# Redesigning a nanobody against a Streptomyces Ig-like domain-containing protein

The target is an Ig-like domain-containing protein from Streptomyces.

Target sequence: MLTAARTGTKGAAAAVLAAGLLLSPGFTSSARAADSAPCTPDRNYPGTFLCRIWGSNVNLRSAPDPHAPVSATSPAGGVLRVQCQVRGGRATYGDYWHTWWVKTPAVGMAKSAYMSEIFLVGGGNDEPDSGLPNC

Starting nanobody, numbered sequentially along the chain: QVQLQESGGGLVQAGGSLRLSCAASGSNFSIRIMGWYRQAPGKQRELLASIYGNGFTEYADSVKDRFTISRDNAKNTVYLQINSLKPEDTAVYYCNSQDPKYTSSPYDYWGQGTQVTVSS

A model of the two together, with the target as the first chain:
Amino acid sequence: MLTAARTGTKGAAAAVLAAGLLLSPGFTSSARAADSAPCTPDRNYPGTFLCRIWGSNVNLRSAPDPHAPVSATSPAGGVLRVQCQVRGGRATYGDYWHTWWVKTPAVGMAKSAYMSEIFLVGGGNDEPDSGLPNC
Amino acid sequence: QVQLQESGGGLVQAGGSLRLSCAASGSNFSIRIMGWYRQAPGKQRELLASIYGNGFTEYADSVKDRFTISRDNAKNTVYLQINSLKPEDTAVYYCNSQDPKYTSSPYDYWGQGTQVTVSS
């Protein structure tokens, strides 16, 4: 029986099992923390948030819909400043899909724009970002 | 799906340098989040550095002045340059690959590791 082997070898067997399990599933808590990167408040611009993105030159659209005109692209450096999130049209990219969109703040003469939450790091399918308020 | 093979470890004197490589197989390397971890005997595996598909990097505070992560998407390879090595850097170094949206198990992959041993 498997249970008898576990009780008989506490030093070596426990170390091997702990190391093996901790190398793969046990380390996931640290990796999950690094990979679960909800948007966070931007201390330099209160009322806005910084979001990690995984794409380059990602389309920012005039409305939260994949058929809306592109009005800008995401900045270099893998971070987008946003104000809030809103449900909109379903976007797809390969096997990824989302109905949630982030809204950028209006700055000077530049209007707010929308990016699909597909391009936020983490969060999986169609879950709103836990760090953002709704618009 | 994704297979990872680390190389470039070995024995090095304190103050020395090594460049670790991780060759990845599978499609979509250019969008994956690549990471380097290490585990010394009897210790928890720790994250050292991450690099996103768009080139953004993050480092643990303990190594940010000495370690540099980089990637070559044409070669499906991620690198870790480790400088000014100390005996406490002795560990097995692991490469990790994560999906940018489904970042945890079962969508992450690990290499078998490469030993780095730093003699005093």

Every structure described here, and every gain, loss or tie in binding, is a computational estimate rather than a measurement.

## Asn54Lys

The starting nanobody is the first template, the best design so far. Its Asn54, in CDR2, hydrogen-bonds to the backbone of target Ile53 and Gly55 and rests against Trp54. What Asn54Lys produces is far weaker predicted binding.

No reliable bound structure emerges. Lysine is probably too long to reproduce the short amide's backbone bonds.

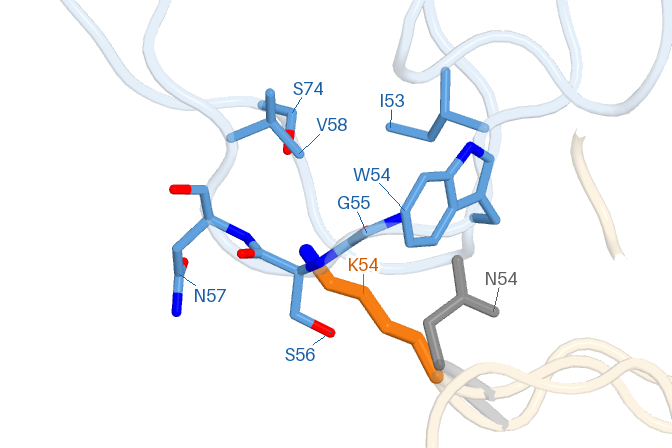
Asn54Lys laid onto the template's pose near target Ile53, Trp54 and Gly55, with the old side chain gray, the new one orange and target residues blue. Here and below, any dashes link polar atoms that lie close in one sampled model; some don't hold up in repeat predictions, and the text doesn't count them.

## Ile31Val

In CDR1, Ile31 lies against target Trp54 and Tyr96. Ile31Val is predicted to disfavor binding.

Valine makes no lasting contact, and the binder shifts, pulling its Asn54 off target Trp54. A new salt bridge from binder Asp108 to target Arg32 apparently cannot compensate.

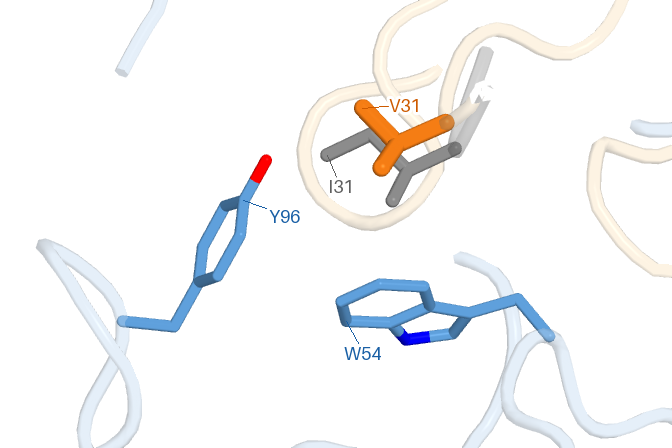
Ile31Val beside target Trp54 and Tyr96.

## Ile31Ala

This design trims the same isoleucine, which touches target Trp54 and Tyr96, to a methyl group. With Ile31Ala, the result is a looser predicted binder than the template.

Alanine only grazes target Trp54, and the Asp108 salt bridge appears again. Both shorter side chains seem unable to cover the target's aromatic pair.

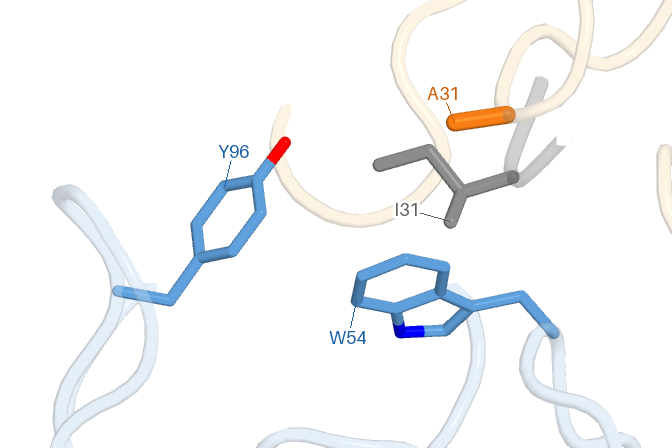
Ile31Ala beside target Trp54 and Tyr96.

## Phe56Val/Glu58Asp

In CDR2, Phe56 rests on target Gly77, and Glu58 forms a salt bridge with target Arg52. The Phe56Val/Glu58Asp design performs better than the template in the predictions and replaces it.

Both contacts survive. As the binder shifts, its Tyr37 and Leu47 reach target Ala33, and its Gln98 meets target Arg32. Smaller side chains may let it settle closer, though neither change can be credited alone.

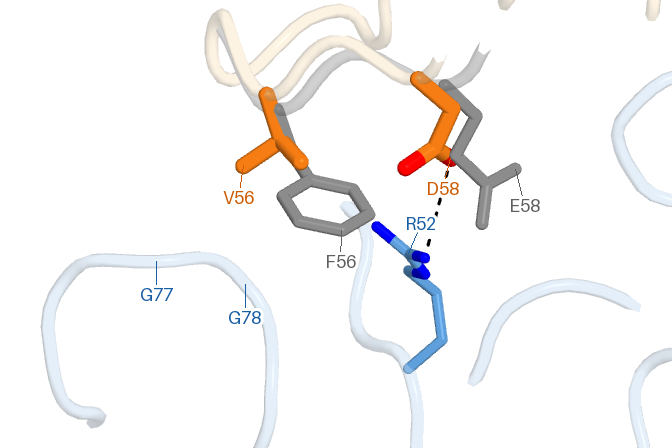
Phe56Val/Glu58Asp with target Arg52, Gly77 and Gly78.

## Tyr52Phe

The binder's Tyr52, in CDR2, sits against target Arg52 and Val121. Tyr52Phe is predicted to roughly preserve affinity, and the template keeps tyrosine.

Phenylalanine touches the same partners, suggesting that the ring matters more than the hydroxyl.

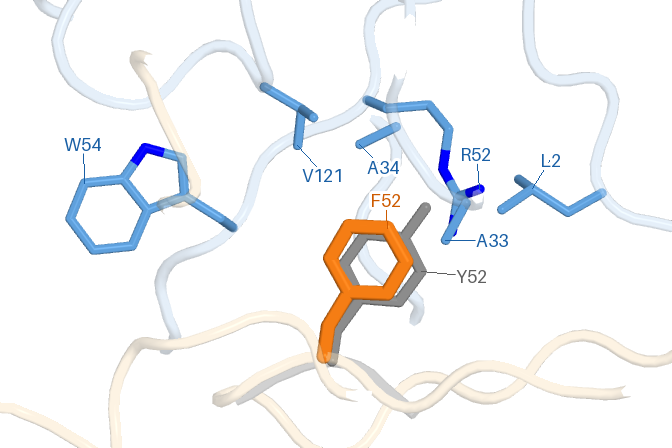
Tyr52Phe with target Arg52, Trp54 and Val121.

## Asn54Ala/Ser105Asp

Binder Asn54 bonds to the backbone of target Ile53 and Gly55, while Ser105 in CDR3 has no stable partner. Asn54Ala/Ser105Asp produces much weaker computed binding.

Alanine loses those bonds and merely brushes target Trp54 and Ser56, and Asp105 finds no partner either. The missing amide is the likelier cause, in line with Asn54Lys, but the added charge may contribute.

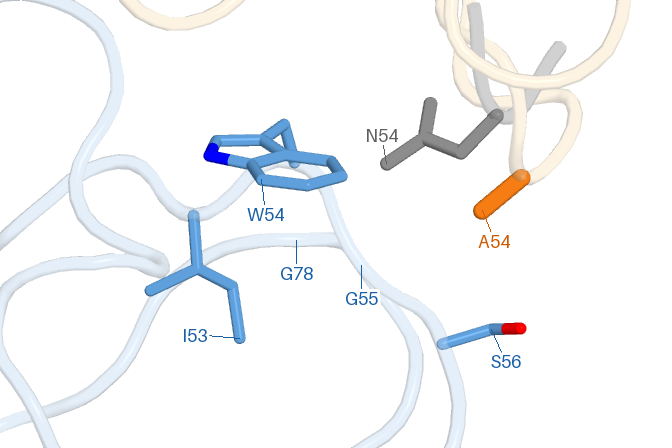
Asn54Ala near target Ile53, Trp54, Gly55 and Ser56.

## Ile31Leu/Ser105Pro

Binder Ile31 contacts target Trp54 and Tyr96, and Ser105 is unengaged. Together, the changes Ile31Leu/Ser105Pro disfavor modelled binding.

Pro105 reaches target Arg32, but leucine only skims the aromatic pair, and binder Lys101 leaves target Trp54. Isoleucine's shape may matter as well as its size, although the proline's effect cannot be separated.

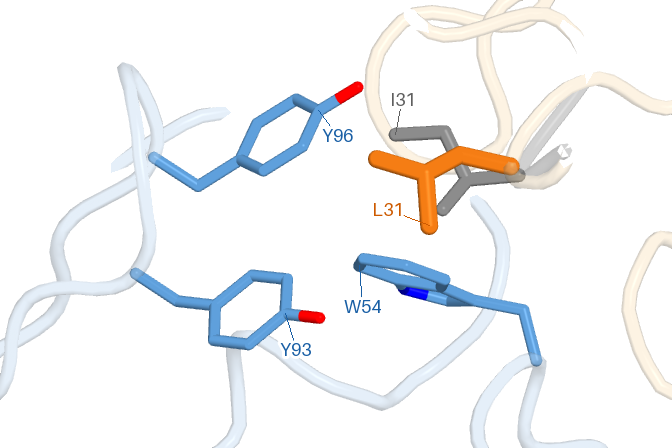
Ile31Leu near target Trp54 and Tyr96, with the template laid onto the new pose.

## Tyr102Phe

In CDR3, Tyr102 lies against target Tyr96 and Gly124 and hydrogen-bonds to Asn125. Tyr102Phe yields a tighter predicted binder, which becomes the template.

Phenylalanine touches all three target residues without those hydrogen bonds. The site seems to reward the ring, while the hydroxyl may not repay the cost of shedding its water.

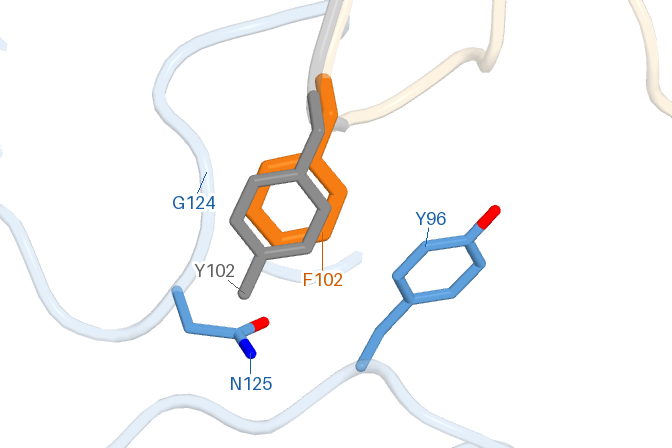
Tyr102Phe with target Tyr96, Gly124 and Asn125.

## Asp58Asn/Phe102Gly

Binder Asp58 pairs with target Arg52, and Phe102 covers target Tyr96, Gly124 and Asn125. Asp58Asn/Phe102Gly performs far worse than the template in the predictions.

Neutral Asn58 hardly reaches Arg52, Gly102 only grazes target Arg32 and Ala34, and binder Lys101 loses target Gly124. Removing the charge and removing the ring could each be costly.

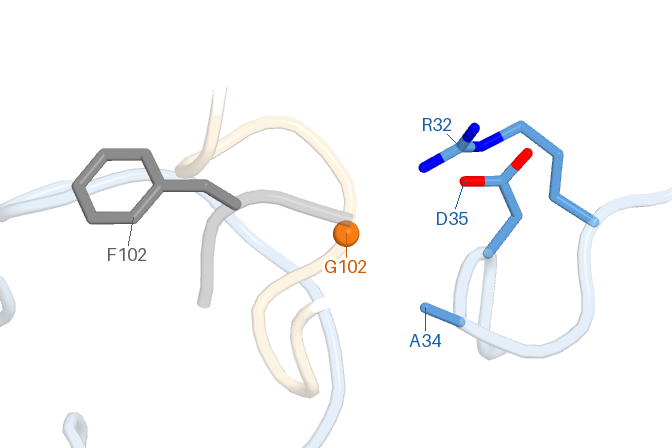
Phe102Gly near target Arg32, Ala34 and Asp35, with the template laid onto the new pose.

## Phe102Val/Thr103Arg

Binder Phe102 rests on target Tyr96, Gly124 and Asn125, while its neighbor Thr103 bonds to the backbone of target Ala34. Phe102Val/Thr103Arg is predicted to reduce affinity sharply.

Val102 moves to target Ala34, and Arg103 touches target Gly123 and forms a salt bridge with Glu127. Binder Lys101 again loses target Gly124, so the new charge pair probably comes at the price of a displaced CDR3.

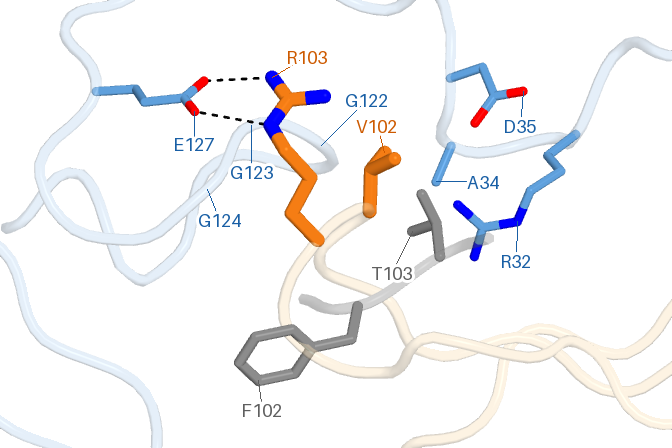
Phe102Val/Thr103Arg near target Ala34, Gly123 and Glu127, with the template laid onto the new pose.

## Tyr52Phe alongside Phe102

In the template now carrying Phe102, Tyr52 still contacts target Arg52 and Val121. What Tyr52Phe produces here is essentially unaltered predicted binding, so tyrosine stays.

The ring keeps Val121 but leaves Arg52, while binder Leu47 gains target Arg32. Again the hydroxyl looks dispensable.

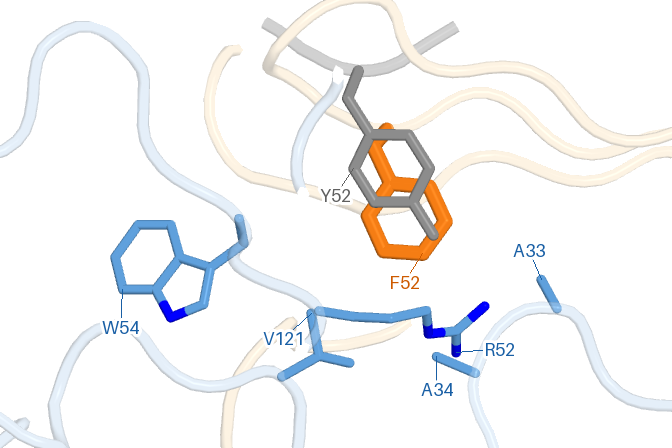
Tyr52Phe among target Ala33, Arg52 and Val121.

## Asp58Tyr

Binder Asp58 holds the salt bridge to target Arg52. Asp58Tyr is expected to disfavor binding.

Tyrosine finds no consistent partner. Although aromatic rings can stack on arginine, this position appears to prefer a negative charge.

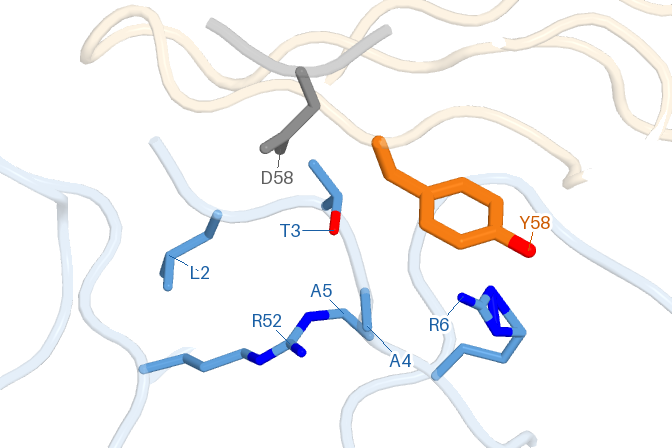
Asp58Tyr with target Arg52 and Leu2 through Arg6.

## Lys101Arg

In CDR3, Lys101 nestles among target Trp54, Tyr96, Ile118 and Gly124. Its side chain bonds to the backbone of target Glu117, Ile118, Leu120 and Gly122, and its main chain to Gly123 and Gly124. Lys101Arg gives a far looser predicted binder than the template.

The complex cannot be modelled with confidence. Positive charge alone seems insufficient: arginine's broad, flat tip may not fit where backbone carbonyls surround lysine's compact ammonium group.

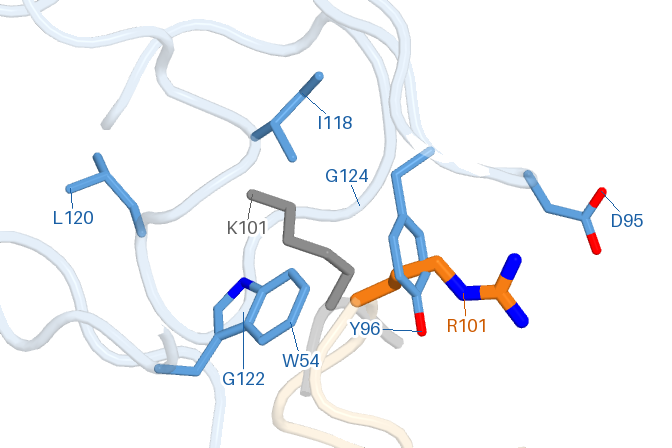
Lys101Arg laid onto the template's pose near target Trp54, Tyr96, Ile118 and Gly122.

## Pro100Ser/Lys101Ile

Binder Pro100 rests on target Trp54 and shares a backbone hydrogen bond with Gly122, while Lys101 fills the carbonyl-lined site. Pro100Ser/Lys101Ile fares far worse than the template in the predictions.

The binder adopts a different pose, with Ser100 unengaged and Ile101 against target Leu60, Thr104 and Ala110. Losing lysine's hydrogen bonds plausibly removes an anchor, and losing proline may also loosen the loop.

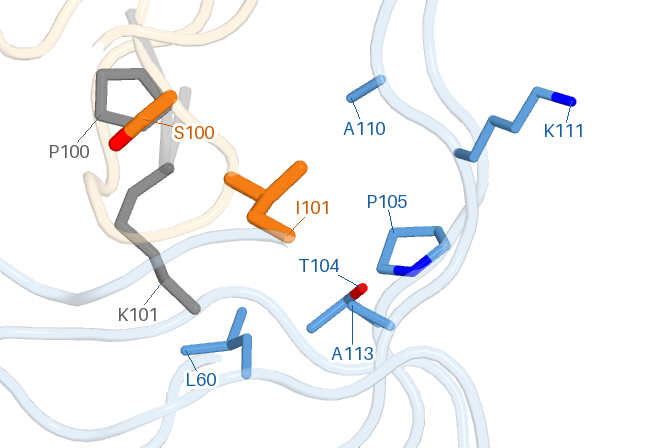
Pro100Ser/Lys101Ile near target Leu60, Thr104 and Ala110, with the template laid onto the new pose.

## Val56Gly

In CDR2, Val56 leans on target Gly77. Val56Gly is predicted to enhance affinity and is carried forward.

Glycine itself scarcely touches target Arg52 and Gly77. However, binder Asn54 now also presses against target Gly55 and Ser56, and the backbone of binder Thr57 bonds to target Arg52. Less bulk or more backbone freedom probably lets these neighbors approach.

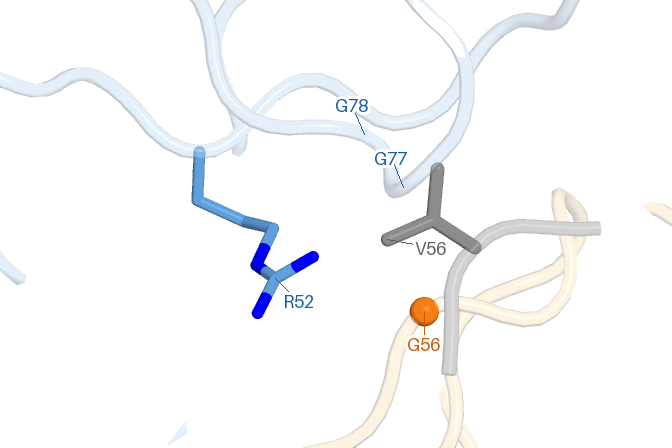
Val56Gly with target Arg52, Gly77 and Gly78.

## Phe56Gly/Glu58Asp/Tyr102Phe

The best design carries these three changes. Its interface is modelled with confidence, and it is predicted to bind far better than the starting nanobody.

Final sequence: QVQLQESGGGLVQAGGSLRLSCAASGSNFSIRIMGWYRQAPGKQRELLASIYGNGGTDYADSVKDRFTISRDNAKNTVYLQINSLKPEDTAVYYCNSQDPKFTSSPYDYWGQGTQVTVSS

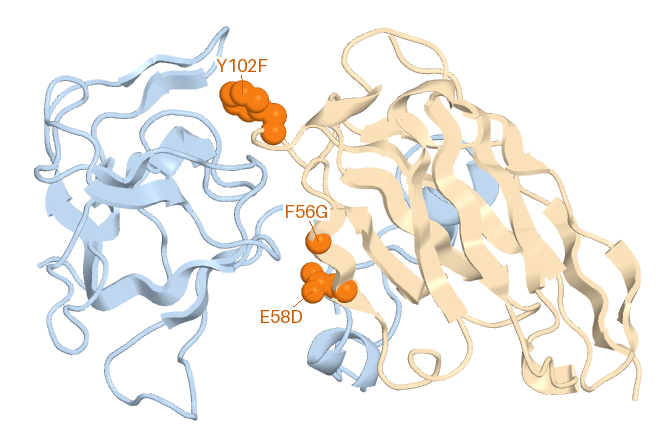
The final complex, with the target pale blue, the binder pale orange and the side chains that differ from the start as orange spheres.

## What the predictions favor

The predictions favor a CDR3 built around Lys101, which bonds to the target backbone between Glu117 and Gly124. Pro100 sits beside it on target Trp54, and position 102 does best with phenylalanine against target Tyr96. In CDR1, isoleucine at 31 suits target Trp54 better than the alternatives tried.

In CDR2, they favor asparagine at 54 for backbone hydrogen bonds, glycine at 56, and an acidic residue at 58 facing target Arg52. Binder position 52 accepts tyrosine or phenylalanine.

They argue against replacing Asn54 or Lys101, even with arginine for the lysine, and against shortening Ile31 or removing the charge at 58. Losing the ring at 102 also looks costly, though it is only tried together with other changes.